# Nanobody substitutions against a Chitinophaga DUF2750 protein

The target is a DUF2750 domain-containing protein from Chitinophaga.

Target sequence: MIDQEEIDNLLAASALDRVEYCIEQIVEAAQVWVLGTESGFTMFTQDEQGVFPVWPYAEFAELLRTGEEKPEAIALERFLQHYLPHFKEQGYKIAIMPLPTGKGVVVSTHDFAEYIQVAQEADDAF

Starting nanobody binder, numbered sequentially along the chain: QVQLVETGGGLVQAGGSLRLSCAASGNTENILKMGWYRQAPGKQRELVAAINFLGGPNYADSVQGRFTISRDNAKNAVYLQMNSLTPEDTAVYFCNANVYDEDSPKNSVDYWGQGTQVTVSS

Computed backbone of the complex, before any changes:
């Protein structure tokens, strides 16, 4: 569980610090949180660009839920191997940890995978 | 609103080494990556090396294993160690910073330095 002090610190942090936090937590837990619907997952549109939101914890995804969708965890390996290629083919980008106060940093699927790889290499170091 | 200052270019013999430096100033808190491009006479500007804000480097195939990019976050600076230089490395080297901007059409904006000449003699 994430306490309110940690949430408040993240909201006050820079946008890139929130990206780093999100990426580190996704790698540590080996899962990505998204908003699931009956037929799939929630997507945003930004200037006609499809943007897929991701979060490090269900609590953050819940802050942006507006209807029948609910937080769902996807194993990180499955996200990287099955979902990212489909998003690339469709021209979609990834919004990293959007919050009610900000849209999150939006990156390409390639850059997202690179961030994950860097964090995985750092996590494996002794 | 990001200014980039390159140093370290010059003339060197083939097989030699040079170290390029680039310091960023201004609104640097949203720099997604910094790096080096180069342009030889009559050619298009090409990526040499870049390093993202999490420390992940990326290199052009032609320089892999010879060049090393590194960063100093406290100084908002990147460095390019260039070893085993050949005449084909002769070019103007430009520092680049890619800065996140949620309002831009591409979600980021590129800033460029003035360039520094690297000349490798045979």
């Amino acid at each position: 569980m994430i306490d309110q002090e940690e949430i408040d610190n993240l909201l006050a942090a820079s946008a890139l610090d929130r990206v780093e936090y999100c990426i580190e937590q996704i790698v540590e837990a080996a899962q990505v949180w998204v908003l699931g619907t009956e037929s799939g997952f929630t997507m945003f549109t930004q200037d006609e660009q499809g943007v897929f939101p991701v979060w490090p914890y269900a609590e953050f995804a819940e802050l942006l839920r507006t209807g029948e969708e609910k937080p769902e965890a996807i194993a990180l390996e499955r996200f990287l191997q099955h979902y990212l290629p489909h998003f690339k083919e469709q021209g979609y980008k990834i919004a990293i940890m959007p919050l009610p106060t900000g849209k999150g940093v939006v990156v390409s699927t390639h850059d997202f995978a690179e961030y994950i790889q860097v964090a995985q290499e750092a996590d494996d170091a002794f | 609103q990001v200014q980039l200052v390159e140093t370290g270019g010059g003339l060197v013999q083939a097989g030699g080494s040079l170290r390029l430096s680039c310091a960023a100033s201004g609104n640097t808190e949203n720099i997604l990556k910094m790096g080096w491009y180069r342009q030889a006479p009559g050619k298009q500007r090409e990526l040499v090396a870049a390093i993202n804000f999490l420390g992940g480097p990326n290199y052009a195939d032609s320089v892999q294993g010879r060049f090393t990019i590194s960063r100093d976050n406290a100084k908002n600076a990147v460095y390019l160690q260039m070893n085993s230089l050949t005449p084909e490395d002769t070019a103007v080297y430009f520092c680049n910073a890619n800065v996140y901007d949620e309002d831009s059409p591409k979600n980021s904006v590129d800033y460029w330095g003035q360039g520094t000449q690297v000349t490798v003699s045979s």

All structures and binding outcomes here are computed predictions, not experimental measurements.

## E29Y/L54F

Could E29Y/L54F boost the binder's affinity for the target?

Prediction: No, it likely reduces binding sharply. Binder E29 in CDR1 only grazes target L16, while L54 in CDR2 rests against target E20 and Y115. The variant cannot be placed reliably on the target. An aromatic ring may be too bulky at position 54, but either substitution could be responsible. The starting design remains the running best.

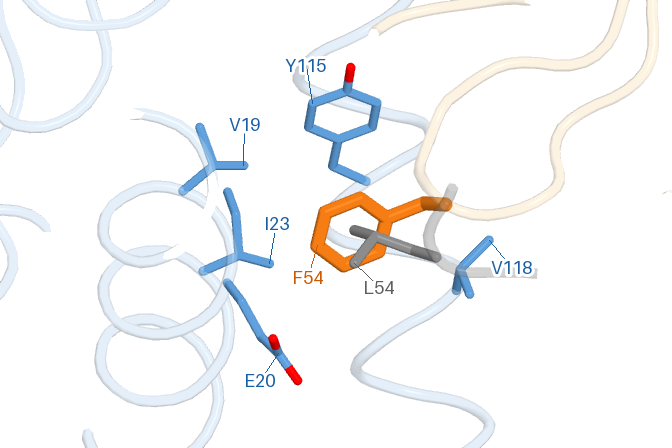
L54F with target V19, E20, I23, Y115 and V118, showing the old side chain in gray, the new one in orange and target residues in blue. Only one of the repeated predictions is pictured each time, with dashes for its possible hydrogen bonds; the discussion ignores those that don't recur across predictions.

## S108Q

What is the expected binding outcome of S108Q relative to the running best?

Prediction: Likely improved. Binder S108 in CDR3 has no stable partner, whereas glutamine hydrogen-bonds to the backbone of target V106, probably thanks to its longer reach. Binder L32 also gains packing against target V105, and binder Y100 against target A15 and L16, although binder N107 leaves target V106. S108Q is carried forward.

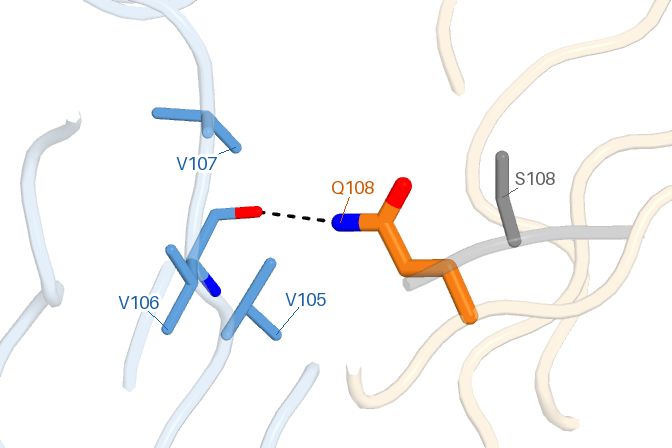
S108Q with target V105, V106 and V107.

## F53Y

True or false: with F53Y, the binder is predicted to bind less well than the running best.

Prediction: True, and by a wide margin. Binder F53 in CDR2 nestles against target L16, V19 and Y115. With tyrosine, no dependable binding arrangement emerges. The only addition is a hydroxyl, which suggests that this hydrophobic patch lacks the room or a hydrogen-bond partner for it. F53 stays.

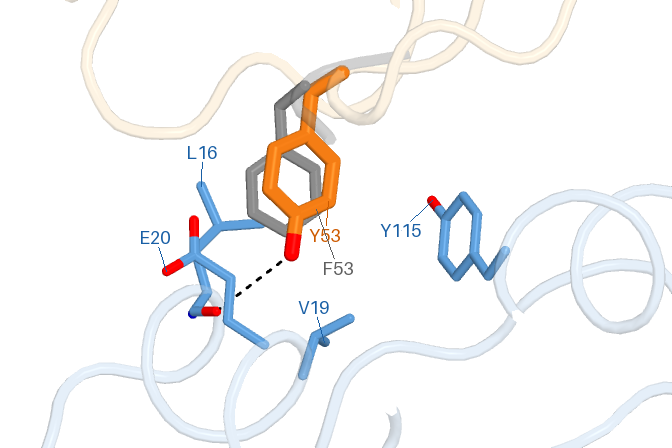
F53Y with target L16, V19, E20 and Y115.

## N58D/Y100F

What does N58D/Y100F do to the modelled interaction with the target?

Prediction: It tightens the interaction. In CDR2, binder N58 only brushes target H110 and E114. Aspartate packs against and hydrogen-bonds to that histidine, despite the like charge of target D111 nearby. In CDR3, binder F100 keeps the tyrosine's contacts with target A15, L16 and V105, but not G104.

Phenylalanine plausibly suits these nonpolar neighbours, though this variant cannot divide the credit. Both substitutions are carried forward.

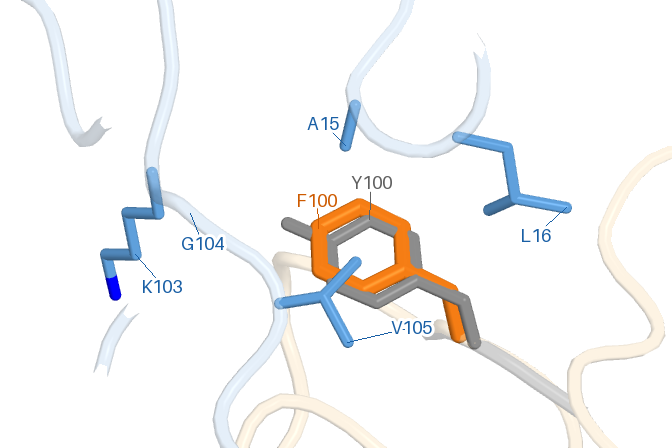
Y100F with target A15, L16, K103, G104 and V105.

## K33H

Is K33H expected to increase the binder's affinity for the target?

Prediction: No; a decrease is expected. Binder K33 in CDR1 forms a salt bridge with target D111, while histidine makes no lasting contact. Shorter and mostly uncharged at neutral pH, it probably lacks both the reach and the charge for this pairing. K33 stays.

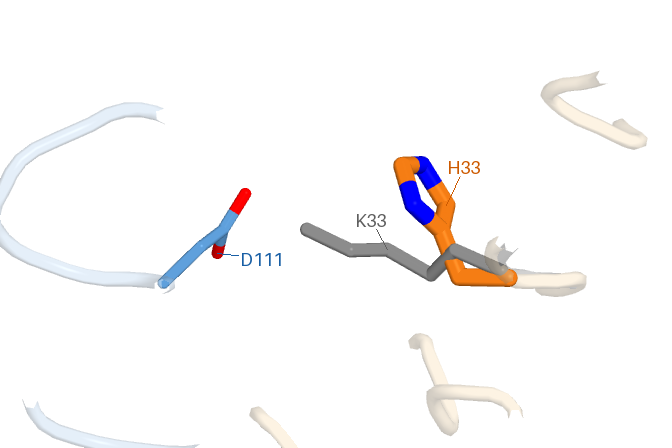
K33H with target D111.

## N52M

Could N52M strengthen binding to the target?

Prediction: No, it likely weakens binding greatly. Binder N52 in CDR2 lies against target Y115, and the methionine variant yields no trustworthy complex. A longer, nonpolar side chain may fit poorly where a compact amide sits, but there are no new contacts to confirm this. N52 is retained.

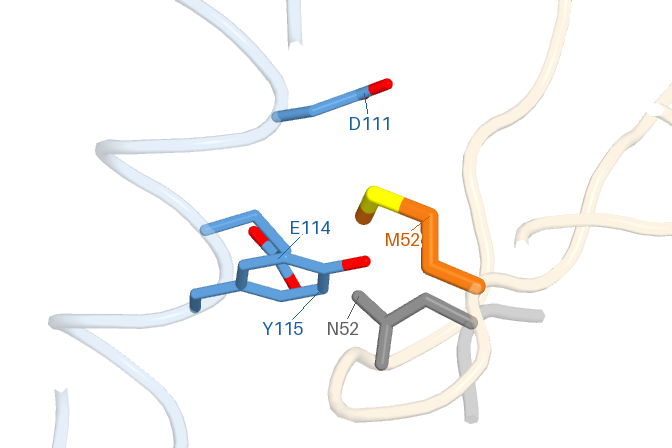
N52M with target D111, E114 and Y115.

## P57K

How is P57K expected to bind relative to the running best?

Prediction: Likely better. Proline and lysine at this CDR2 position both make only glancing contact with target E114, so direct contacts do not explain the gain. However, binder N52 acquires a hydrogen bond to that glutamate. Removing proline may let the loop settle differently, and a positive charge may suit the acidic surroundings. P57K joins the running best.

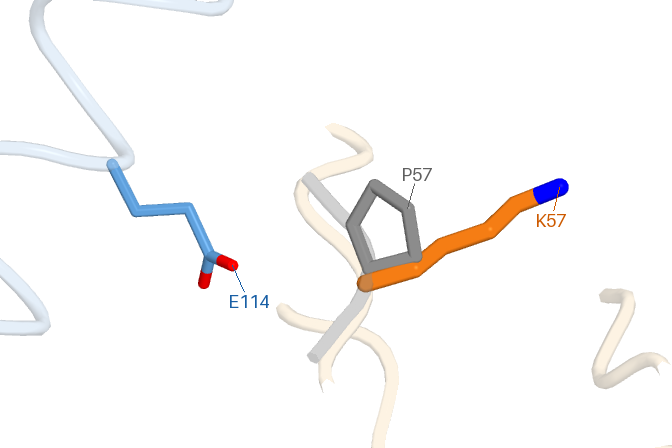
P57K with target E114.

## L54D/F100Y

True or false: L54D/F100Y lowers predicted binding relative to the running best.

Prediction: True, it binds far less well. Binder L54 touches target E20 and Y115, whereas aspartate touches target Y115 and V118. Tyrosine at binder position 100 keeps target A15 and V105 but trades L16 for G104. Binder F53 gains contact with target E20, and binder D58 is no longer close to target D111 and E114.

Replacing leucine with a negative charge near target E20 may be costly, but its effect is not isolated. Neither substitution is kept.

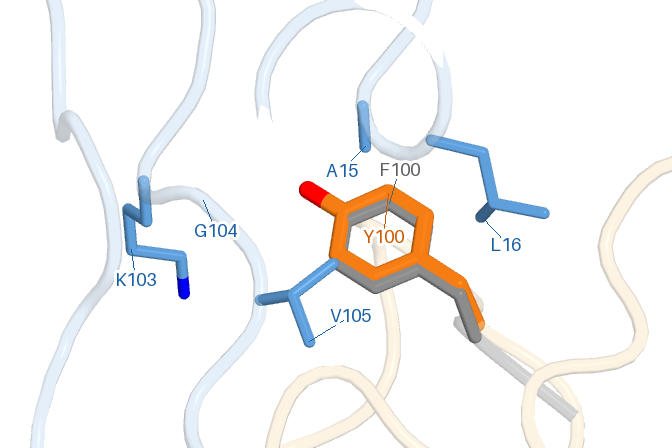
F100Y with target A15, L16, K103, G104 and V105.

## F100V

What does F100V do to the modelled interaction?

Prediction: It loosens the interaction. Binder F100 spans target A15, L16 and V105, while valine reaches only the last of these and seems too small to cover the patch. Binder L32, N52 and F53 also lose contacts, with target L16, E114 and Y115 respectively. New links from binder E102 to target R18 and G104 apparently do not compensate. F100 stays.

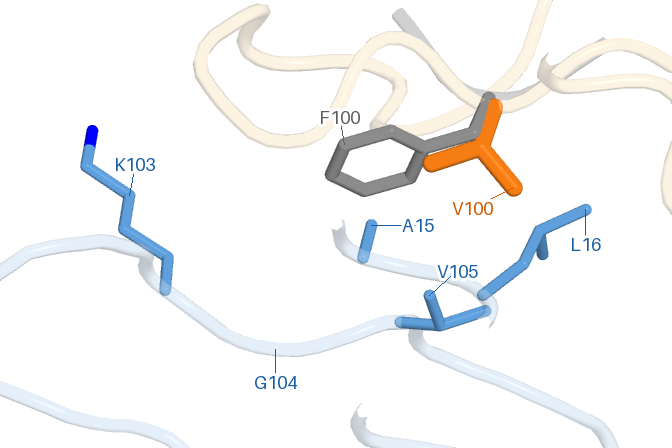
F100V with target A15, L16, K103, G104 and V105.

## F100V/N107D

Is F100V/N107D expected to raise affinity?

Prediction: No; a large decrease is expected. Of the target residues under binder F100, valine here keeps only L16. Binder N107, also in CDR3, packs against target K103 and hydrogen-bonds to target Q46 and the G104 backbone, while aspartate holds none of these. Binder E102 loses target K103, although binder P105 picks up target A15 and V105.

The drop exceeds that of F100V alone, suggesting an added cost from N107D, perhaps because aspartate lacks the amide's hydrogen-bond donor. Both substitutions are dropped.

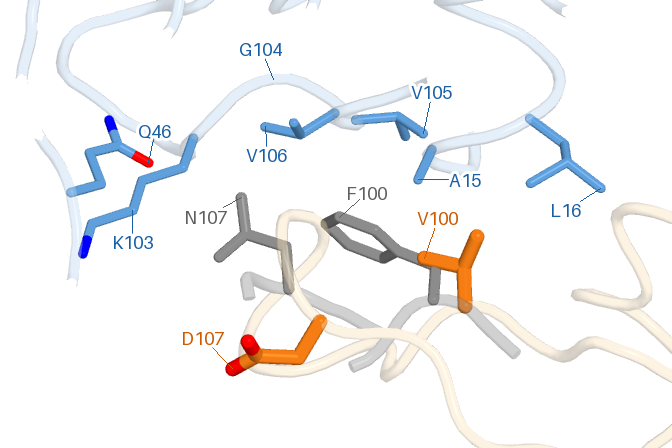
F100V/N107D with target A15, L16, Q46 and K103 through V106.

## F53W/D58Y

Could F53W/D58Y boost binding to the target?

Prediction: No, it likely reduces binding severely. In the running best, F53 sits against target L16, V19 and Y115, and binder D58 hydrogen-bonds to target H110. With both CDR2 residues enlarged, the binder finds no convincing placement. Crowding at either site is plausible, and the running best is unchanged.

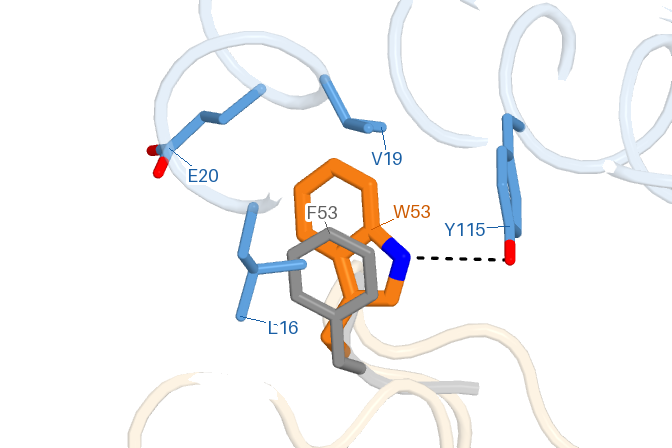
F53W with target L16, V19, E20 and Y115.

## D58Q

What binding outcome is expected for D58Q relative to the running best?

Prediction: Likely impaired. Glutamine only skims target H110 and E114, giving up aspartate's hydrogen bond and packing with the histidine. Hydrogen bonds from binder N52 to target E114 and from binder E102 to target K103 also disappear. The short carboxylate's fit seems to outweigh any repulsion from target D111 and E114. D58 stays.

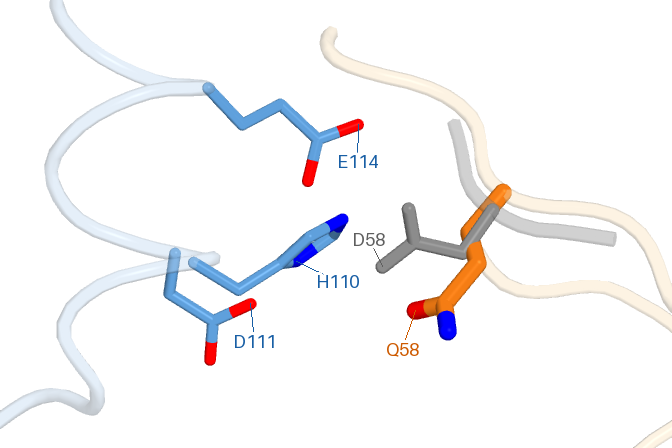
D58Q with target H110, D111 and E114.

## L32M

True or false: with L32M, predicted binding falls below that of the running best.

Prediction: True, it binds less well. Binder L32 in CDR1 bridges target L16 and V105, while methionine contacts only the valine. Binder E102, P105 and N107 also lose interactions with target K103, D47 and Q46 respectively. Branched leucine may fill this space better and help seat CDR3. L32 is retained.

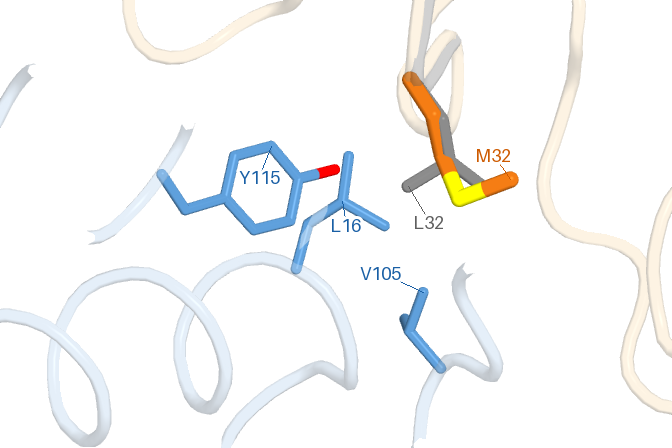
L32M with target L16, V105 and Y115.

## N30I

How does N30I affect the modelled interaction?

Prediction: It loosens the interaction. Either side chain at this CDR1 position merely grazes target L16, so local contacts offer no explanation. Binder E102 loses a hydrogen bond to target K103, and binder N107 stops packing against that lysine, suggesting an indirect effect on CDR3. N30 stays.

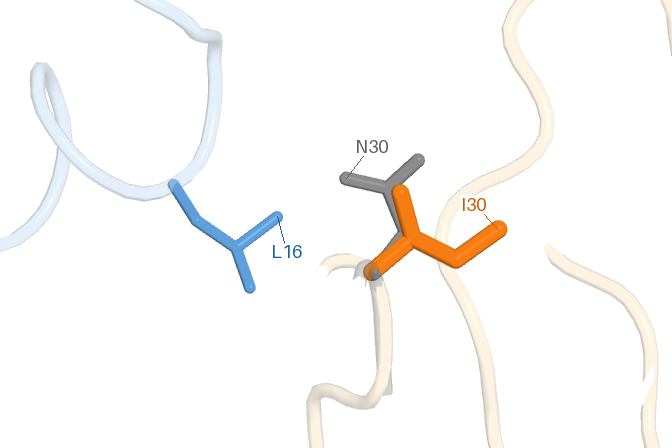
N30I with target L16.

## G56S

Is G56S expected to increase affinity for the target?

Prediction: No; a steep decrease is expected. Binder G56 in CDR2 lightly touches target E114 and V118. Serine hydrogen-bonds to the glutamate, but binder N52 loses its own bond to it. Binder D58 also stops packing against target H110 and moves away from target D111. Glycine may permit a loop shape that serine disfavors, and G56 is kept.

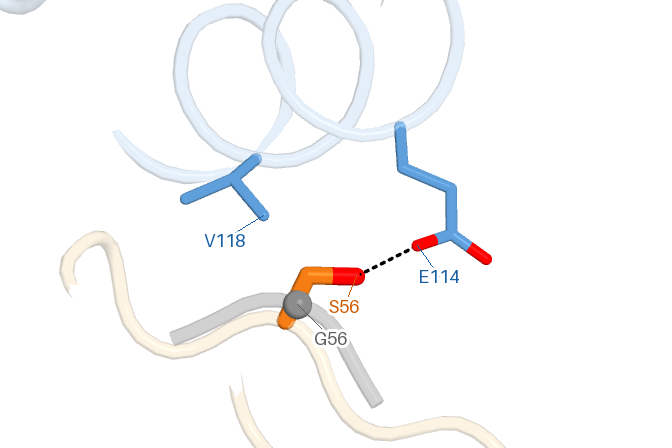
G56S with target E114 and V118.

## P57K/N58D/Y100F/S108Q

The best design overall carries these substitutions and is predicted to bind far better than the starting nanobody, with a confidently modelled interface.

Final sequence: QVQLVETGGGLVQAGGSLRLSCAASGNTENILKMGWYRQAPGKQRELVAAINFLGGKDYADSVQGRFTISRDNAKNAVYLQMNSLTPEDTAVYFCNANVFDEDSPKNQVDYWGQGTQVTVSS

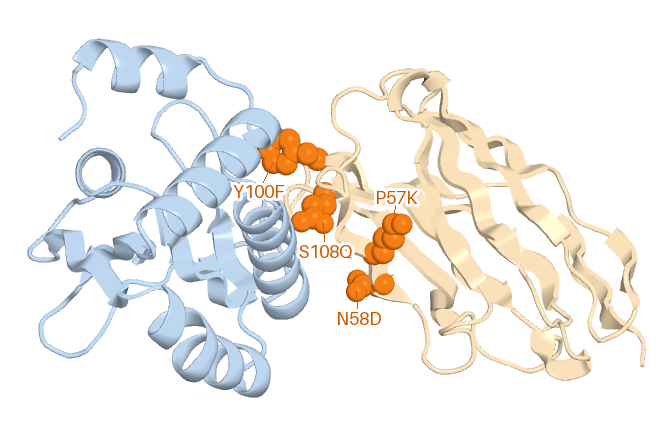
The final complex, with the target in pale blue, the binder in pale orange and the side chains of P57K/N58D/Y100F/S108Q as orange spheres.

## What the predictions favor

The predictions favor closely fitted nonpolar side chains on the target's hydrophobic surface. Binder L32 and F100 together cover target A15, L16 and V105, while binder F53 and L54 cover target L16, V19, E20 and Y115.

Around this patch, they favor specific polar partners: lysine at binder position 33 for target D111, a small amide at 52 for target E114, and aspartate at 58 for target H110. Glycine at binder position 56 and lysine at 57 may help position CDR2. In CDR3, the amides of N107 and Q108 bind the target backbone at G104 and V106. Binder E102 adds contacts with target K103, and binder P105 and K106 with target D47, though these positions are not varied.

The predictions disfavor a hydroxyl on binder F53, valine at 100, histidine at 33, glutamine at 58, methionine at 32 or 52, and probably aspartate at 107. Tryptophan at 53, tyrosine at 29 or 58, and a ring or acid at 54 are suspect, but appear only in paired substitutions. Even positions with little contact, such as binder N30 and G56, call for care, since a new hydrogen bond or a larger side chain can cost interactions elsewhere.